# Minibinder design review: bacterial N-acetylmuramoyl-L-alanine amidase

Target sequence: MVLISQLVLSFFAEPEATADHDPSTPTPSPTVTATPAPTPDVIGPPATPEWVQENLLDINEYSRPGIALEQVNGVVVHYTGNPGTTAEQNRSYFNNLAQTHETYASSNFVIGMDGTIILCVPMDEVAYCTGERNYDTLSIEVCHPDDTGEFTQEAYDALVRLVQFLIDHYQLQREDILRHYDVMGKECPRWFVEHPEDWQAFLDEFTYAPDPEDAA

Starting binder sequence: QISESRRRYVIYLIATQLAELRRLGGPGAPPSPAEVERLIEENGIDPEDVMRELRAKVERRRARRAAQ

Co-folded model of the target and the binder:
Amino acid sequence: MVLISQLVLSFFAEPEATADHDPSTPTPSPTVTATPAPTPDVIGPPATPEWVQENLLDINEYSRPGIALEQVNGVVVHYTGNPGTTAEQNRSYFNNLAQTHETYASSNFVIGMDGTIILCVPMDEVAYCTGERNYDTLSIEVCHPDDTGEFTQEAYDALVRLVQFLIDHYQLQREDILRHYDVMGKECPRWFVEHPEDWQAFLDEFTYAPDPEDAA
Amino acid sequence: QISESRRRYVIYLIATQLAELRRLGGPGAPPSPAEVERLIEENGIDPEDVMRELRAKVERRRARRAAQ
Repeated sequence: MVLISQLVLSFFAEPEATADHDPSTPTPSPTVTATPAPTPDVIGPPATPEWVQENLLDINEYSRPGIALEQVNGVVVHYTGNPGTTAEQNRSYFNNLAQTHETYASSNFVIGMDGTIILCVPMDEVAYCTGERNYDTLSIEVCHPDDTGEFTQEAYDALVRLVQFLIDHYQLQREDILRHYDVMGKECPRWFVEHPEDWQAFLDEFTYAPDPEDAA
Repeated sequence: QISESRRRYVIYLIATQLAELRRLGGPGAPPSPAEVERLIEENGIDPEDVMRELRAKVERRRARRAAQ
């Protein structure tokens, strides 16, 4: 059995030979006289778009802890896993965790089967959705009609609109748009995990920020 | 207050991991926050160290992009 402390620390360990070290990534100079790498610019939250319904959860320990989200390095796509439920019902579930204390759960956005988009947790606050990436991502929870997890066309179109807006604001690249699966191995969102070609087709919908080298 | 926010974040991370372990071992409810807090104390996990490592990881991701 894996010890709890070992399991927690393993999620924070930086393996030297893993995906964090793309072979194209510059090797650090051995010379201490090298110019330091530039400090990344921090991009603050946008104004909430008029096509997003702002309906924030009450601040509470279980779904809206009031922890600052200081950097956005990506966007994580989830499905609710609750077939047939609406955006409003899922928002209510998150808000009721303040009373039930059942678990820690929330998302920045919820998208309904009719394409309604609700902002539940501000874009400058941490939501409880994707483990360690909660600290540097925004999460979107998408409603779906049945156990396949396939989104309605209205939900899909709303998701595309929202993700493109976030890409533009935060200057994100293709690899910054993730499934919950990519972070934690959970089968979420189920349809895009079981149909990886549809996930790639979804990622093809977007215009991404230029590679900084190409923009020079 | 900042320390309390960090403690709650660590509790969330541990609860998420325990929920994943329960899913792998079969269906079940995730552990309660109180159960997770007890495990943190019993195992001597320091939330400040966990948060420091998390912030460093976030910064390395950001800095890697800026260095291109």

All structures and binding effects here are computed rather than measured, and may be mistaken.

## Design 1

The binder takes R to L at position 61 and A to L at position 66, both in helix 3. I'd call the pair a predicted loser for binding. Neither this design nor the start can be placed reliably on the target, so contacts offer no explanation. The start remains the baseline.

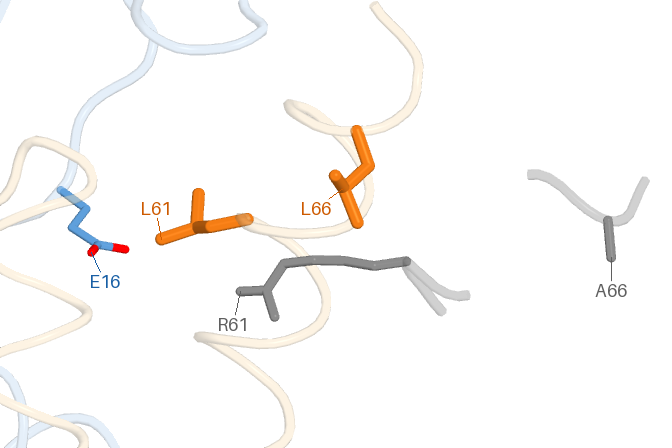
R to L at 61 and A to L at 66 with target E16, old binder overlaid on the new pose (old side chains gray, new orange, target blue). Throughout, dashed lines are the polar contacts of just the one model drawn; a bond that most other predictions lack is treated as absent in the text.

## Design 2

With Y to F at position 9 and R to M at position 60, the binder's predicted hold is far stronger. A defined pose appears, with F9 in helix 1 nestled among target I67, V126, Y128, E132, N134 and Y135. M60 in helix 3 only grazes target E14. Removing the hydroxyl plausibly suits a partly hydrophobic pocket, though neither substitution is tested alone. Both enter the baseline.

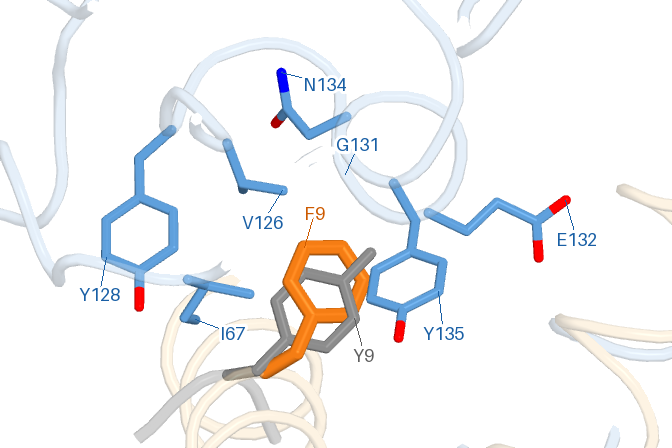
Y to F at 9, with target I67, V126, Y128 and Y135.

## Design 3

Per the model, Q to R at position 68 probably enhances recognition of the target. The binder's terminal glutamine has no lasting contact, whereas arginine hydrogen-bonds to target Q173 and forms salt bridges with target E175 and D176. A long, positive side chain appears to complement this acidic patch. R68 is carried forward.

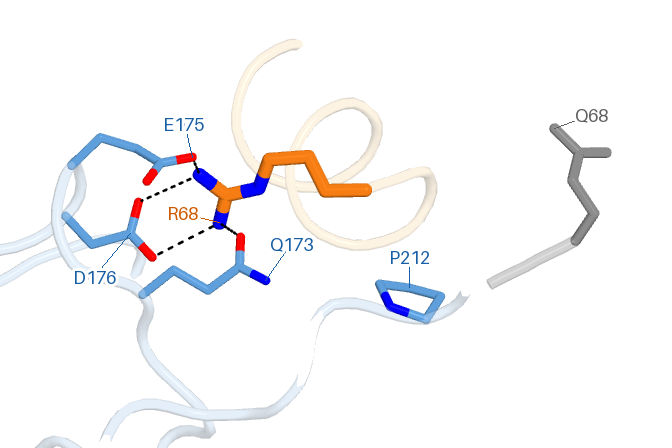
Q to R at 68 with target Q173, E175 and D176, old binder overlaid on the new pose.

## Design 4

Carrying V to F at position 50 and R to L at positions 65 and 68, the binder is expected to attach far less firmly. No reliable pose survives. In the baseline, binder V50 rests against target F11 and F12, while binder R65 pairs with target D176 and hydrogen-bonds to target N73 and the backbone of V72, Y170 and Q171. Leucine cannot replace either arginine's polar bonds, and phenylalanine may crowd its site. The baseline stands.

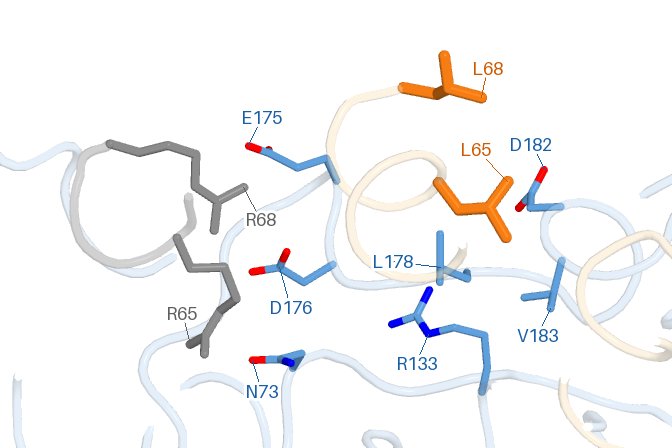
R to L at 65 and 68, overlaid on the earlier pose, with target N73, E175 and D176.

## Design 5

Combining F to Y at position 9, Q to L at position 17 and R to Q at position 68 likely disfavors complex formation by a wide margin. The pose becomes uncertain. The substitutions restore the ring hydroxyl, replace a helix 1 glutamine touching target L7 and remove the terminal arginine. Design 2 docks with Q68, so suspicion falls more on positions 9 and 17, without separating them. None is kept.

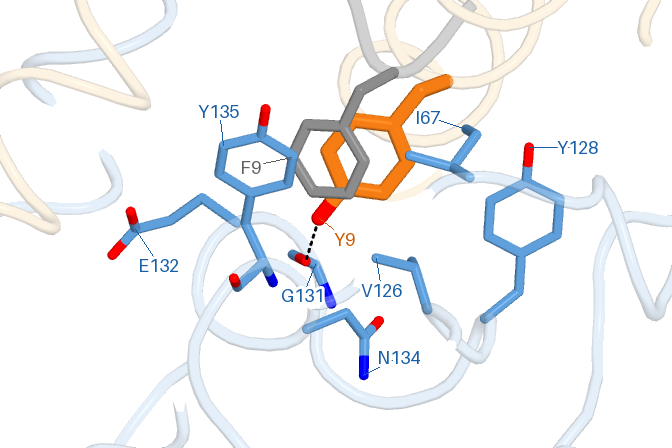
F to Y at 9, with target I67, V126, Y128 and Y135.

## Design 6

Next come E to D at position 53, R to E at position 62 and R to Q at position 68. I'd call the set a heavy loser for predicted binding, and it leaves no dependable pose. In the baseline, binder E53 touches target F12, and binder R62 hydrogen-bonds to target Q71 and the P40 backbone. Glutamate cannot donate those bonds, and losing positive charge at both 62 and 68 may suit this acidic target poorly. The baseline is unchanged.

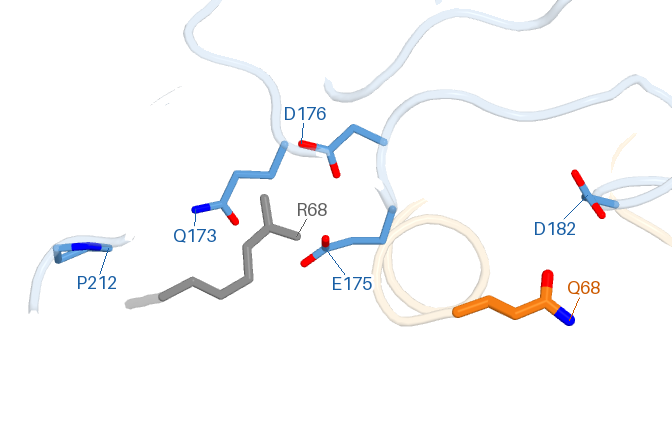
R to Q at 68, overlaid on the earlier pose, with target Q173, E175 and D176.

## Design 7

With K to V at position 57 and E to Q at position 59, the binder's modelled hold is much weaker. Its placement is unresolved. Baseline K57 forms a salt bridge with target E132, while baseline E59 merely brushes target Q71. Losing the bridge is the likelier cause, perhaps compounded by valine's poor fit to a helix, but the substitutions are not separated. Both are dropped.

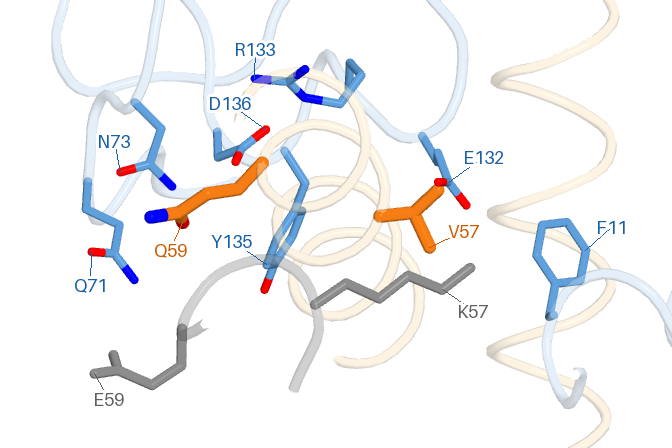
K to V at 57 and E to Q at 59, overlaid on the earlier pose, with target Q71 and E132.

## Design 8

Per the model, Y to H at position 12, I to L at position 45 and R to A at position 65 together probably impair recognition severely. No trustworthy pose emerges. Baseline Y12 lies against target Y104, Y128 and G131, hydrogen-bonding to target N134 and the backbone of C129 and G131. Histidine may fall short of those partners, and alanine cannot sustain the R65 network. The binder's loop residue I45, against target V8 and F12, could also matter. The baseline stays.

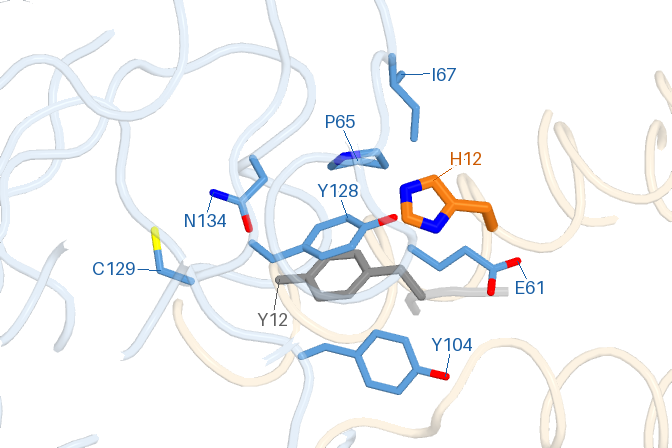
Y to H at 12, overlaid on the earlier pose, with target Y104, Y128, C129 and N134.

## Design 9

Carrying S to T at position 3, R to E at position 6 and I to Y at position 14, the binder is predicted to attach more firmly. The contacts do not show why. Position 3 makes no stable contact either way. In helix 1, position 6 goes from skimming target E70 and Y135 to skimming only Y135, and position 14 keeps touching target V8. Hydrogen bonds from binder R62 to the target P40 backbone and from binder R68 to target Q173 even disappear. All three substitutions join the baseline.

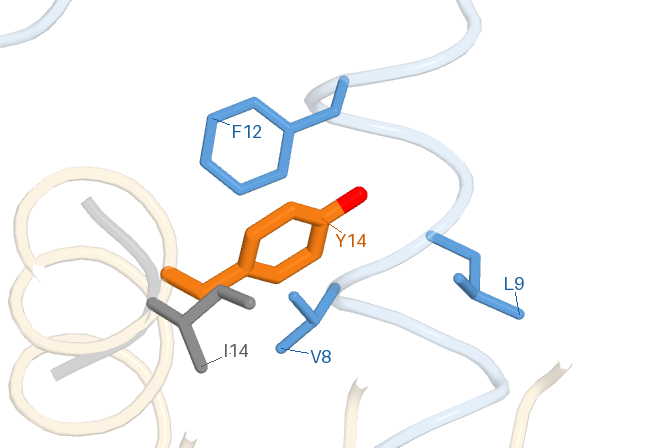
I to Y at 14, with target V8, L9 and F12.

## Design 10

L to V at position 18 with L to Y at position 54 likely disfavors complex formation strongly. The shorter valine in helix 1 loses target I4, and the tyrosine in helix 3 keeps target E132 but loses Y135. The pose moves: the binder's P31 backbone gains a hydrogen bond to target Y104, but its R8, F9 and Y14 lose packing against target P65, Y128 and V8, respectively. Leucine's shape may matter at either site, and both leucines stay.

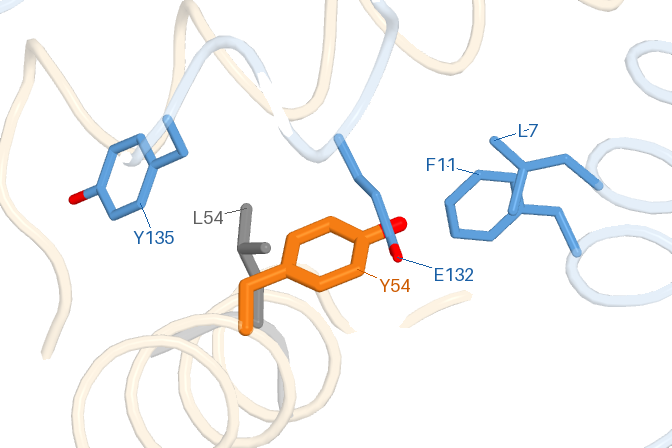
L to Y at 54, with target L7, F11, E132 and Y135.

## Design 11

The substitutions are P to A at position 33, R to P at position 61 and R to E at position 64. I'd call them a big predicted loser for binding. In helix 2, P33 sits against target E61, Y62 and Y104, whereas alanine only grazes E61 and Y104. Position 61 loses its salt bridges to target E132 and D136, and position 64 its faint touch on target D20. Proline may also distort helix 3. New hydrogen bonds in the altered pose apparently fail to compensate, and the baseline stands.

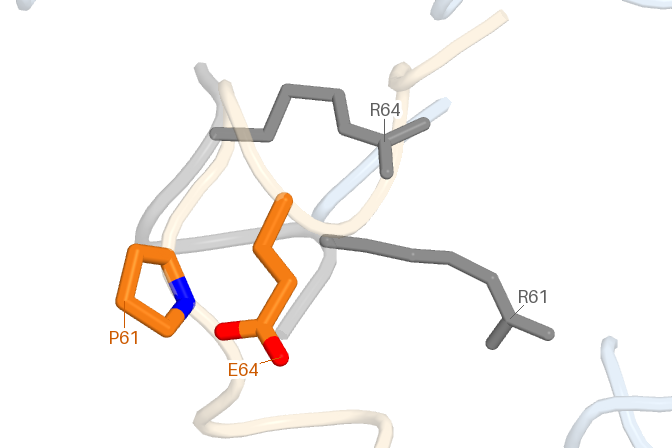
R to P at 61 and R to E at 64, old binder overlaid on the new pose, with no target residue near enough to draw.

## Design 12

With F to L at position 9 and Y to W at position 12, the binder's computed hold is far weaker. Leucine retains only target I67 and Y135 from the pocket. Tryptophan spreads toward target E61, P65 and I67, but lacks tyrosine's hydrogen bonds to target N134 and the C129 to G131 backbone. The binder shifts, trading other contacts. An underfilled pocket and a missing hydroxyl could each contribute. Neither substitution is kept.

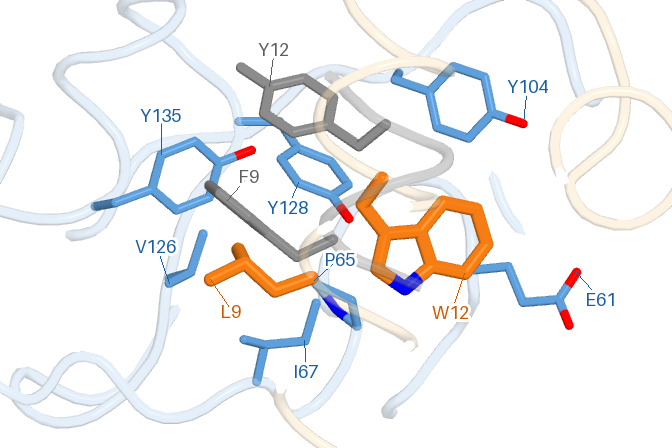
F to L at 9 and Y to W at 12, with target I67, Y104, Y128 and Y135.

## Design 13

Per the model, Q to I at position 17 probably impairs recognition greatly. Isoleucine keeps target F11 and adds L7, yet the pose changes, and binder R8 loses its hydrogen bond to the target P65 backbone and its packing against P65 and I67. A branched, hydrophobic side chain may reseat helix 1 at the expense of contacts farther along it. Q17 stays.

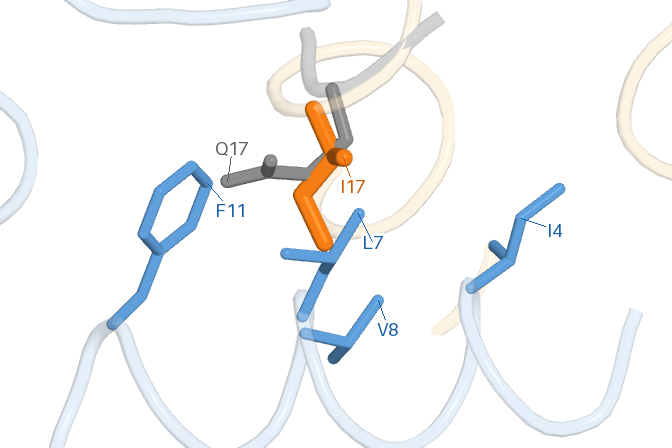
Q to I at 17 with target L7 and F11, old binder overlaid on the new pose.

## Design 14

Carrying V to L at position 58, the binder is expected to attach less firmly. Leucine still meets target Q71 and D136, but the hydrogen bond from this position's backbone to target N73 is gone. Binder I45 gains target F12, while binder F9 loses target Y128. The larger side chain may hinder the close approach of helix 3. V58 stays.

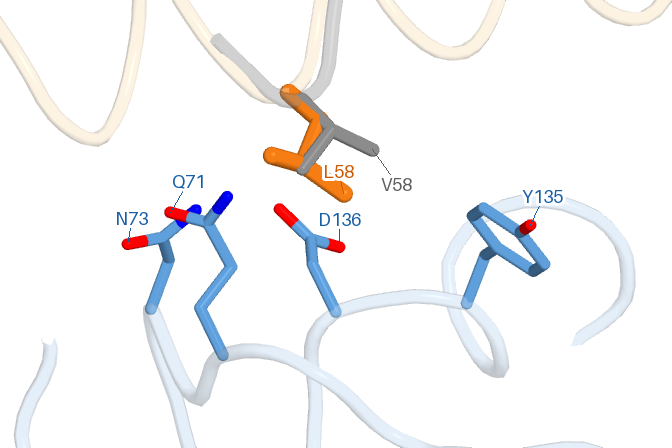
V to L at 58, with target Q71, N73 and D136.

## Design 15

F to W at position 9 likely disfavors complex formation in the model. Tryptophan keeps most pocket contacts but loses target Y128. Nearby, binder Y12 loses its packing against target G131 and its hydrogen bonds to the C129 and G131 backbone, suggesting that the bigger ring disturbs its neighbor. F9 stays.

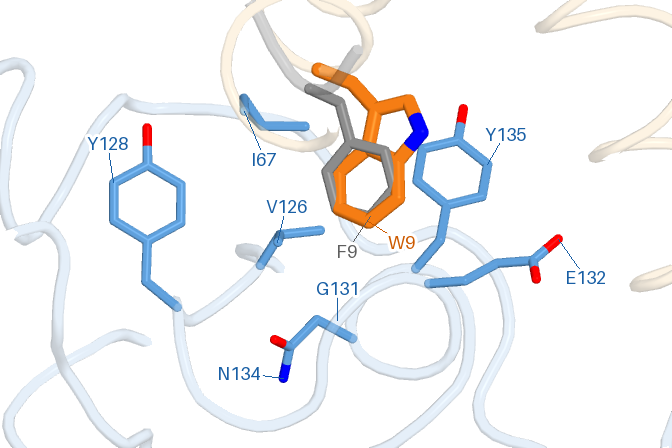
F to W at 9, with target I67, Y128, G131 and Y135.

## Design 16

I'd call Q to Y at position 17 with E to A at position 59 a predicted loser for binding. Tyrosine trades target F11 for V8 and F12, and alanine gives up a marginal contact with target T39. As the pose moves, binder R8 loses packing against target P65 and I67, and binder L18 loses target I4. The resemblance to design 13 points toward position 17, though position 59 may contribute. Neither substitution is kept.

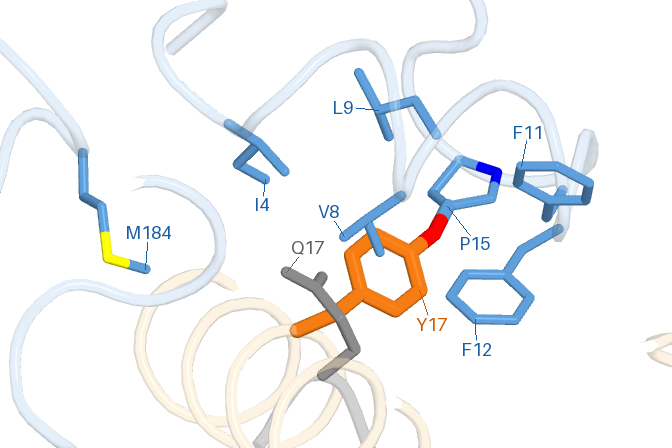
Q to Y at 17, with target V8, F11 and F12.

## What this target wants from a binder

Design 9 is the best overall, with a confidently modelled interface and far better predicted binding than the start. It carries T3, E6, F9, Y14, M60 and R68.

Final binder sequence: QITESERRFVIYLYATQLAELRRLGGPGAPPSPAEVERLIEENGIDPEDVMRELRAKVEMRRARRAAR

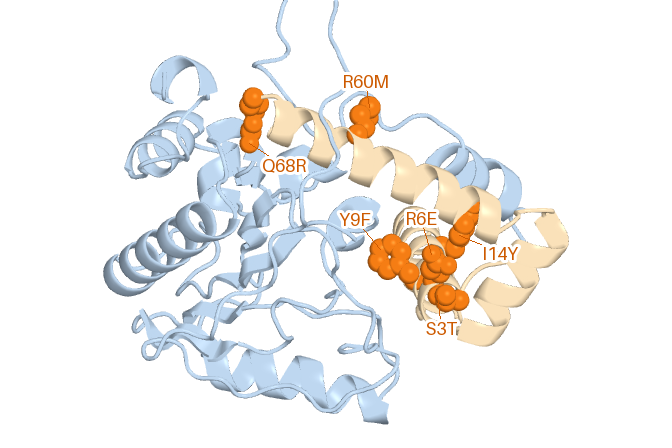
The final complex, target pale blue and binder pale orange, with side chains that differ from the start as orange spheres.

In helix 1, the predictions favor phenylalanine at position 9, in the target pocket around I67, V126, Y128 and Y135. Tryptophan does worse on its own, while tyrosine and leucine appear only in poorer combinations. Position 12 seems to need tyrosine, which can both lie against target Y104 and Y128 and hydrogen-bond to the adjacent backbone. Glutamine is favored at 17, where added hydrophobic contact accompanies a displaced pose and lost R8 contacts.

Along helix 3 and the tail, the predictions favor positive side chains: binder K57 and R61 at the target's E132 and D136 patch, and binder R65 and R68 at its E175 and D176 patch. Only the benefit of R68 is isolated. Compact valine is preferred to leucine at 58, and binder L18, P33 and L54 look worth keeping, on the evidence of combined substitutions.

The computed results argue against removing those charges, putting proline in helix 3 or enlarging side chains that already fit. A new contact should be weighed against what it displaces elsewhere.